Scientist: A glutamate juts from a strand of the target, right beside a patch of helical leucines and isoleucines. That is our site on a DUF4325 domain-containing protein from Gammaproteobacteria, and the binder is a nanobody, numbered sequentially along its chain.

Target: MNTIKVYDLTGRNAISMQKGDKIYQILIENIMEKQKTILDFKDVSLFASPFFNAAIGHLLKDITIDELLIYMEPTNLNDTGKELLNLVISNALSFYSEKENKSE

Starting nanobody: EVQLVESGGGVVQPGGSLRLSCVASRITIDDSATAWYRQTPGNQRDWLATIMKDDFKFYADSVKGRFTVSRDNAKNTVYLQMNSLRPEDTALYYCRDIEEGYWGQGTLVTVSS

A model of the two together, with the target as the first chain:
Amino acid sequence: MNTIKVYDLTGRNAISMQKGDKIYQILIENIMEKQKTILDFKDVSLFASPFFNAAIGHLLKDITIDELLIYMEPTNLNDTGKELLNLVISNALSFYSEKENKSE
Amino acid sequence: EVQLVESGGGVVQPGGSLRLSCVASRITIDDSATAWYRQTPGNQRDWLATIMKDDFKFYADSVKGRFTVSRDNAKNTVYLQMNSLRPEDTALYYCRDIEEGYWGQGTLVTVSS
């Protein structure tokens, strides 16, 4: 089990794809090693979809929702962050399921 | 070994409401994430909603705004409040402990006039 203080990587504003990519790389490596990651969002106050899409939504290209739920746990996420992450997960699930069907 | 028991299913008219319960044993629900799924004949189980240890909740698009997941730690129970039910919500509903991956036995919800 690993805990990542997101503030140390993003500062107060988790808004960019670049910073989301840093989180993604940590998550995918830990998932491949069957290690749970807790993302601690304490003191992170601003969020944007590019961050969450890059960090978490991108994982759903290669892993299932079940695997995401096992290996990634967000904590201390404020209300707007929770709403935005839920939207990103929902959109990613729809997007990657629709793309998979078209590729068949 | 973890045991999960769903209850609260039944027959309800379109537009109606039901509250499902998932009672857990051998785990404390505030130490684990619990998810709700449903299954119709011939299909895989579809994820619906999850409640995390810190009450972070998230939902599939198909139920967002209509279904609410919650828990009562004193009763070691997770709930699924289902409002504005539609015939397509007819299914066998399961709760699942995410950490250990155990499933309940399921509770049937039928929405029909």
């Amino acid at each position: 089990m690993n805990t990542i203080k997101v503030y140390d990587l993003t500062g107060r504003n988790a808004i960019s794809m670049q910073k989301g990519d840093k989180i993604y790389q940590i998550l995918i490596e830990n998932i491949m090693e069957k290690q749970k990651t807790i993302l601690d969002f304490k003191d992170v106050s601003l969020f944007a979809s590019p961050f969450f899409n890059a960090a978490i939504g991108h994982l759903l290209k290669d892993i299932t929702i079940d695997e995401l739920l096992i290996y990634m746990e967000p904590t201390n996420l404020n209300d707007t962050g929770k709403e935005l992450l839920n939207l990103v997960i929902s959109n990613a699930l729809s997007f990657y399921s629709e793309k998979e069907n078209k590729s068949e | 070994e973890v045991q999960l028991v769903e209850s609260g299913g039944g027959v309800v008219q379109p537009g109606g409401s039901l509250r499902l319960s998932c009672v857990a044993s051998r785990i404390t629900i505030d130490d684990s994430a619990t998810a709700w799924y449903r299954q119709t004949p011939g299909n895989q189980r579809d994820w619906l909603a999850t409640i995390m240890k810190d009450d972070f909740k998230f939902y599939a698009d198909s139920v967002k705004g209509r279904f609410t997941v919650s828990r009562d730690n004193a009763k070691n129970t997770v709930y699924l409040q289902m409002n504005s039910l539609r015939p397509e919500d007819t299914a066998l509903y399961y709760c699942r402990d995410i950490e250990e991956g155990y499933w309940g036995q399921g509770t049937l919800v039928t929405v029909s006039s």

How does it sit?

Colleague: All structures and binding outcomes here are computed, and none has been measured. CDR2 runs from that glutamate, the target's Glu73, across its Leu69 to the helix bearing Asn86. CDR3 meets target Asp66, Ile70 and Lys36. Each mutant is compared with the template, meaning the best design so far.

Scientist: Take p.Lys53Pro, p.Asp54Ser and p.Phe58Val in CDR2. Lys53 forms a salt bridge with target Glu73 but lies near target Lys36. Asp54 grazes the target's Pro74, Thr75 and Lys82, and Phe58 rests on its Leu69, Asn86 and Ile89. Can this mutant out-bind the start?

Colleague: Yes, by a large predicted margin, and it becomes the template. Pro53 packs on Glu73, while Ser54 hydrogen-bonds to Glu73 and the Pro74 backbone. Val58 keeps Asn86 and Ile89, and binder Met52 now reaches Leu69. Removing charges near like charges may help, but no single swap can take the credit.

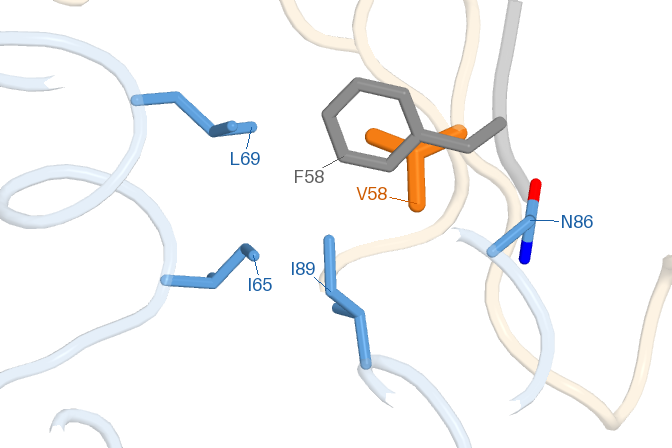
Close-up of p.Phe58Val, old side chain gray and new one orange, with target Ile65, Leu69, Asn86 and Ile89 in blue. In every panel, a dashed line is a polar contact in that particular model; only those that persist from model to model count as bonds in the text.

Scientist: Next, p.Thr50Pro, p.Ser54Thr and p.Tyr59Glu. Thr50 touches target Leu69, Ser54 makes those hydrogen bonds, and the Tyr59 backbone bonds to target Asn86. Is this mutant worse?

Colleague: Yes, far worse in the prediction. No reliable pose emerges, so its contacts are unknown. Proline might distort the strand at position 50, though any of the swaps could contribute.

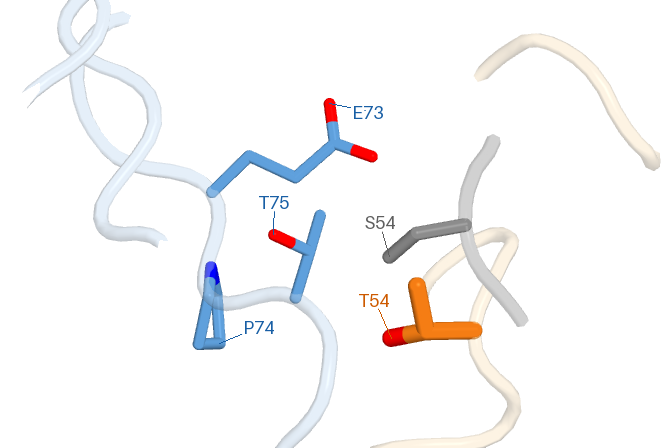
Close-up of p.Ser54Thr with target Glu73, Pro74 and Thr75.

Scientist: And p.Tyr59Ser alone, where the backbone meets target Asn86: gain or loss?

Colleague: Seemingly neither, as modelled, so the template stays. Ser59 only brushes target Asn86 and Ser90, but the binder's Lys57 backbone and Lys64 pick up hydrogen bonds to Asn86. The ring appears dispensable.

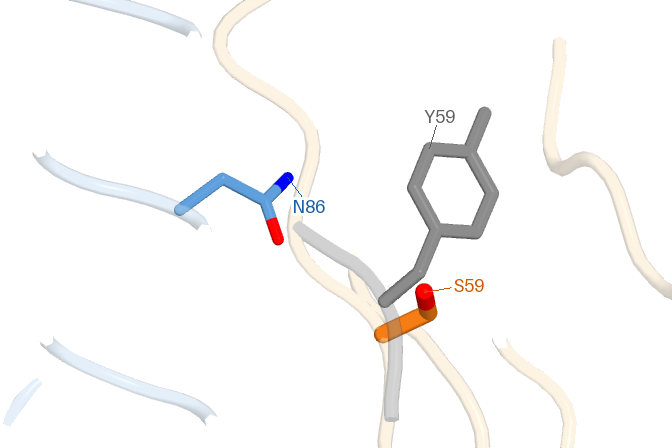
Close-up of p.Tyr59Ser with target Asn86.

Scientist: Now p.Phe56Val, p.Lys57Arg and p.Tyr59Asn. Phe56 lies against target Pro74, Lys82 and Leu85, Lys57 skims target Asn86, and Tyr59 has its backbone bond. Can this beat the template?

Colleague: No, it is predicted to fall far short, and its placement is uncertain. Since position 59 tolerates serine, I suspect that valine is too small to fill in for Phe56, but that swap isn't isolated.

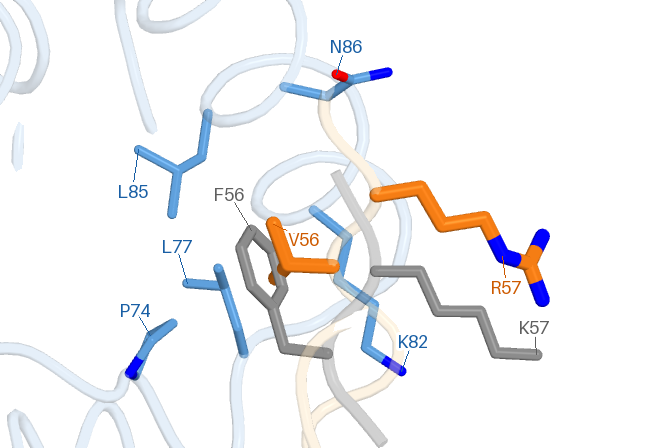
Close-up of p.Phe56Val and p.Lys57Arg with target Pro74, Lys82, Leu85 and Asn86.

Scientist: What about p.Thr50Phe, p.Met52Asn and p.Ser54Ile? Thr50 and Met52 share target Leu69, and Met52 and Ser54 both touch target Glu73. Is binding weaker?

Colleague: Yes, it is expected to be much weaker, with no trustworthy pose. A ring at 50 could crowd Leu69, or asparagine could be too short at 52. The causes can't be separated.

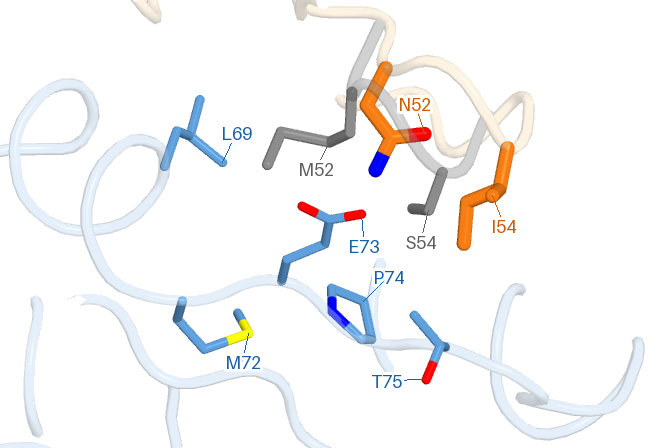
Close-up of p.Ser54Ile and p.Met52Asn with target Leu69, Met72, Glu73 and Pro74.

Scientist: Then p.Met52Gln by itself, replacing the methionine against target Leu69 and Glu73. Do you read a gain or a loss?

Colleague: A large predicted gain, and this is the new template. Gln52 keeps both contacts and adds hydrogen bonds to the target backbone at Leu69 and Met72. Glutamine has roughly methionine's reach, and its amide probably satisfies backbone groups that methionine cannot. Elsewhere on the binder, Val58 touches Leu69, the Lys57 backbone bonds to target Asn86, and Lys64 bonds to target Ser90.

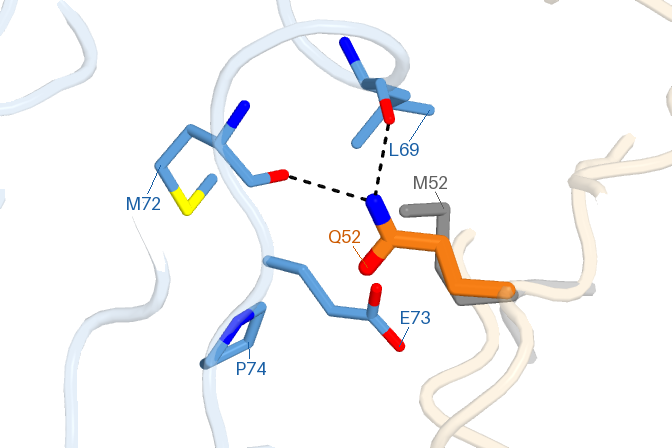
Close-up of p.Met52Gln with target Leu69, Met72 and Glu73.

Scientist: Consider p.Ala33Val, p.Asp55Gly and p.Ile98Leu. Ala33 in CDR1 and Asp55 in CDR2 have no steady partner, while Ile98 in CDR3 sits on target Asp66, Leu69 and Ile70. Can this out-bind the template?

Colleague: No, it ties in the prediction and isn't kept. Leu98 holds Asp66 and Ile70 but not Leu69, which Val33 faintly touches, and Gly55 contacts nothing steadily. Gln52's packing on Leu69 and Lys64's bond to Ser90 also lapse. A similar aliphatic side chain seems adequate at 98.

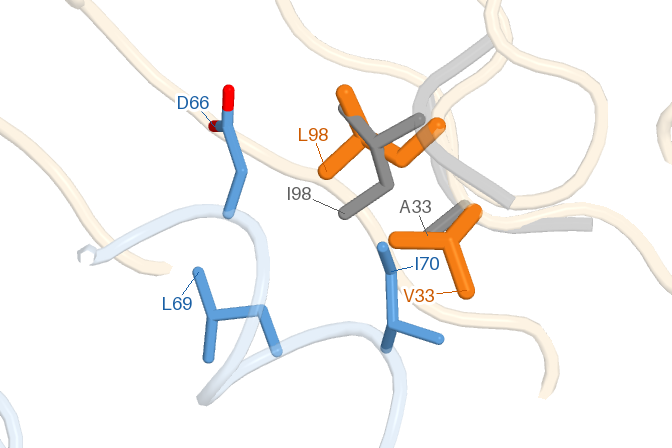
Close-up of p.Ile98Leu and p.Ala33Val with target Asp66, Leu69 and Ile70.

Scientist: With p.Glu99Thr, we replace a CDR3 residue that pairs with target Lys36 and leans on target Ile70. Is that worse?

Colleague: No, it is computed to be equivalent, and Glu99 stays. Thr99 loses the salt bridge and hardly reaches Ile70. Exposed ion pairs often contribute little because water competes for them, which may apply here.

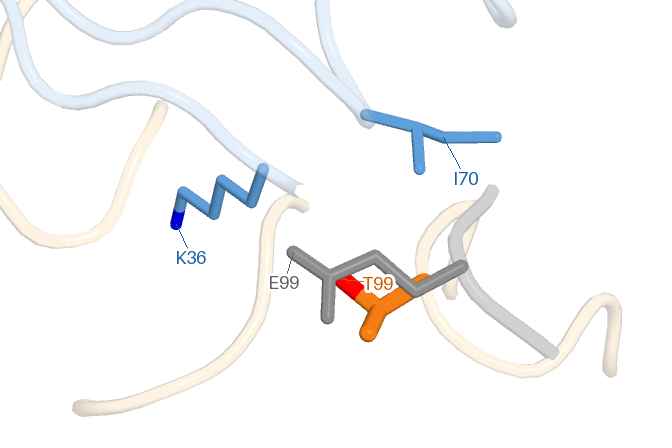
Close-up of p.Glu99Thr with target Lys36 and Ile70.

Scientist: How about p.Ser54Val, at the serine bonded to target Glu73 and the Pro74 backbone? Gain or loss?

Colleague: A predicted wash, leaving the template unchanged. Val54 trades those bonds for packing on target Glu73 and Thr75. The binder's Lys57 and Lys64 lose their hydrogen bonds, and Gln52 its Leu69 packing. Perhaps the new packing compensates, but the serine's bonds don't look essential.

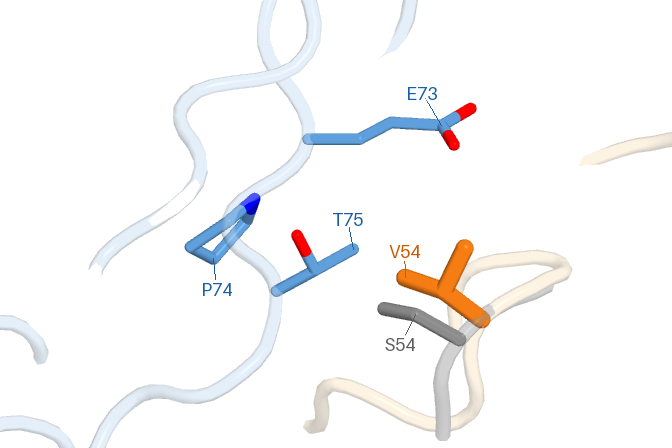
Close-up of p.Ser54Val with target Glu73, Pro74 and Thr75.

Scientist: Next door is p.Pro53Gln, where proline rests on target Glu73. Can it do better?

Colleague: No, the prediction is level, so proline remains. Gln53 also packs on Glu73 and adds a bond through its own backbone. The loop apparently doesn't need proline's rigidity.

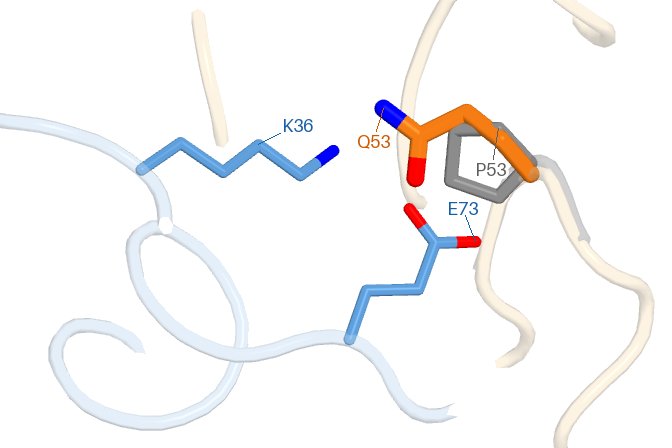
Close-up of p.Pro53Gln with target Lys36 and Glu73.

Scientist: In CDR1, p.Ser32Asn changes a residue with no lasting target contact. Does binding suffer?

Colleague: No, it is modelled as about equal and isn't adopted. Asn32 finds no partner either, presumably lying too far away.

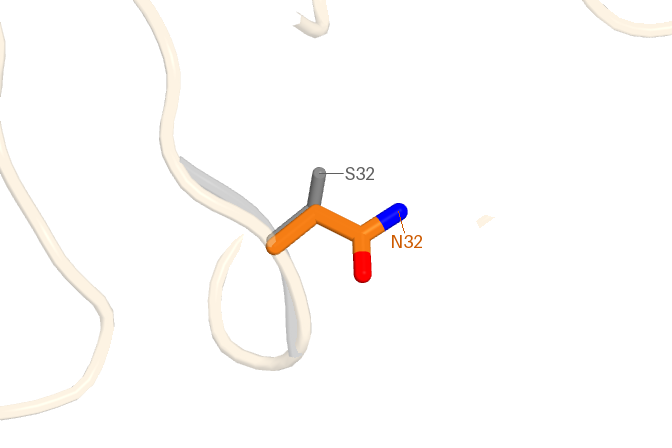
Close-up of p.Ser32Asn, with no target residue near enough to be drawn.

Scientist: Now p.Ile98Arg, replacing the isoleucine on target Asp66, Leu69 and Ile70. Which way does it go?

Colleague: Seemingly a large loss in predicted binding. Arg98 merely grazes Ile70 and makes no salt bridge with Asp66. The Gln52 packing on Leu69, Lys64's bond and Glu99's salt bridge go too. A long, charged side chain probably suits this mostly greasy spot poorly.

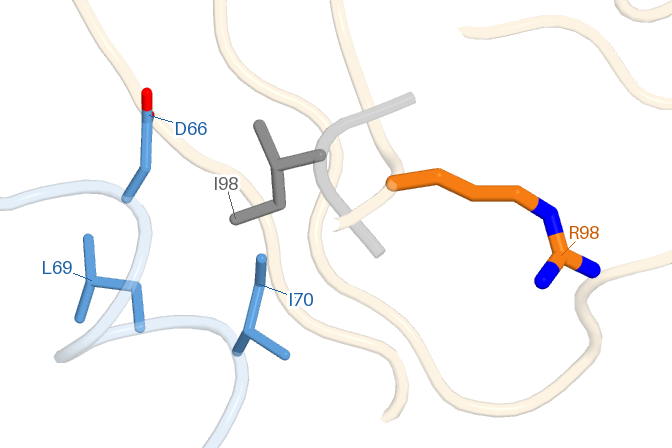
Close-up of p.Ile98Arg with target Asp66, Leu69 and Ile70.

Scientist: Take p.Gln52Glu, p.Tyr59Gly and p.Ile98Val. Gln52 bonds to the target backbone at Leu69 and Met72, Tyr59 to target Asn86, and Ile98 covers target Asp66, Leu69 and Ile70. Can this overtake the template?

Colleague: No, it lands far behind in the prediction. Glu52 still packs but loses its backbone partners and puts a negative charge beside target Glu73. Gly59 keeps the Asn86 bond, Val98 loses Leu69, and Lys64 lets go of Ser90. Glu52 is my main suspect, since a carboxylate cannot donate hydrogen bonds, though it isn't tested alone.

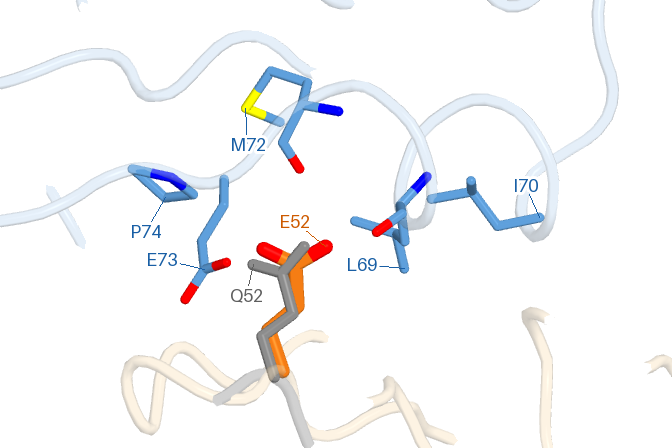
Close-up of p.Gln52Glu with target Leu69, Met72 and Glu73.

Scientist: And p.Ile98Tyr, at that same spot on target Asp66, Leu69 and Ile70? Is it worse?

Colleague: Yes, it is predicted to be worse. Tyr98 keeps all three contacts and even hydrogen-bonds to Asp66, while binder Asp61 replaces Lys64 at target Ser90. Gln52's Leu69 packing and Glu99's salt bridge vanish, but both also vanish in mutants that tie. The contacts don't really explain it, although the ring may be too bulky.

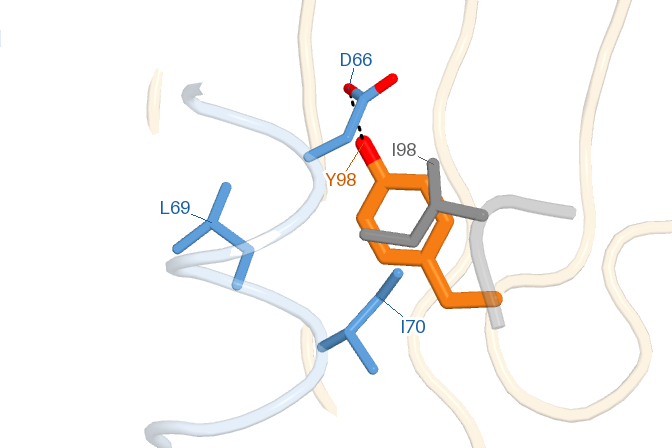
Close-up of p.Ile98Tyr with target Asp66, Leu69 and Ile70.

Scientist: Consider p.Gln52Arg, p.Phe56Gln and p.Arg96Tyr. Gln52 holds the target backbone, Phe56 covers target Pro74, Lys82 and Leu85, and Arg96 in CDR3 pairs with target Asp66. Gain or loss?

Colleague: A heavy predicted loss, with no dependable pose. It alters a hydrogen-bonding amide, an aromatic contact and a salt bridge at once, so the blame can't be assigned.

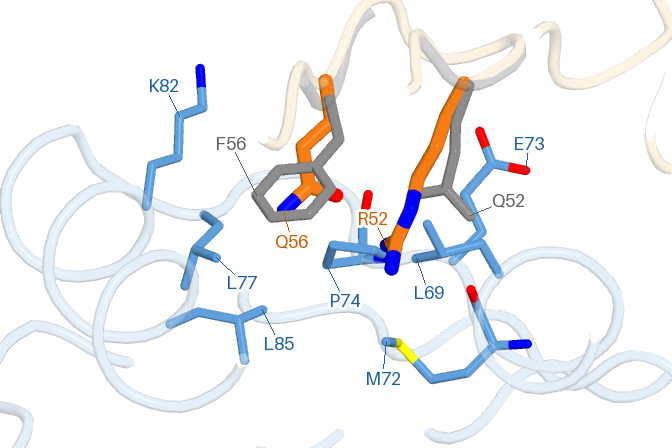
Close-up of p.Gln52Arg and p.Phe56Gln, laid onto the template's pose, with target Leu69, Glu73, Pro74 and Leu85.

Scientist: Then p.Gln52Leu, p.Phe56Ile and p.Val58Ala. Gln52 and Phe56 have those same partners, and Val58 touches target Leu69, Asn86 and Ile89. Can this out-bind the template?

Colleague: No, it is expected to fall well short, and the binder can't be placed confidently. Leucine cannot make the amide's bonds, and the other swaps shrink side chains that pack on the target. Hydrophobicity alone is probably no substitute for fit.

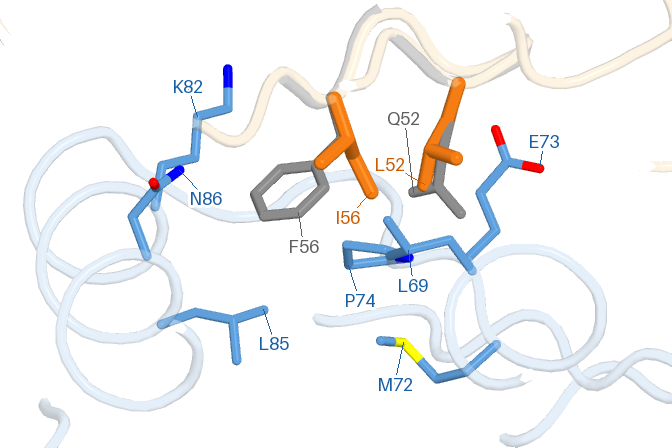
Close-up of p.Phe56Ile and p.Gln52Leu, laid onto the template's pose, with target Leu69, Glu73, Pro74 and Leu85.

Scientist: Which design comes out best overall?

Colleague: The one carrying p.Met52Gln, p.Lys53Pro, p.Asp54Ser and p.Phe58Val. It is predicted to bind far better than the start, with a confidently modelled interface.

Final nanobody: EVQLVESGGGVVQPGGSLRLSCVASRITIDDSATAWYRQTPGNQRDWLATIQPSDFKVYADSVKGRFTVSRDNAKNTVYLQMNSLRPEDTALYYCRDIEEGYWGQGTLVTVSS

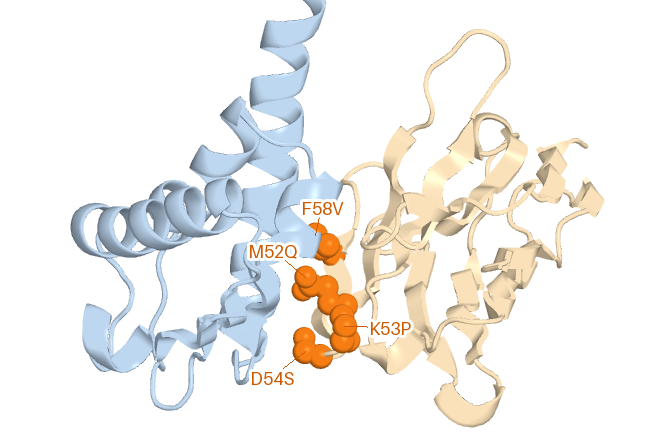
The whole final complex, target pale blue and binder pale orange, with side chains that differ from the start as orange spheres.

Scientist: So what does this target want from a binder?

Colleague: Most clearly, the predictions favor glutamine at binder position 52, reaching the target backbone at Leu69 and Met72. Near target Glu73, they favor neutral residues: proline or glutamine at 53, and serine or valine at 54. Position 98 suits isoleucine, or apparently leucine, against target Asp66 and Ile70.

Thr50 and Val58 around target Leu69, Phe56 on target Pro74 and Leu85, and Arg96 opposite target Asp66 look worth keeping, though they only change alongside other swaps. Framework Tyr37 on target Asp66 and Trp47 on target Ile65 and Leu93 complete the interface but are never varied. Binder positions 32, 59 and 99 show some freedom. The predictions argue against arginine or tyrosine at 98 and, less certainly, against an acid at 52 or losing the ring at 56.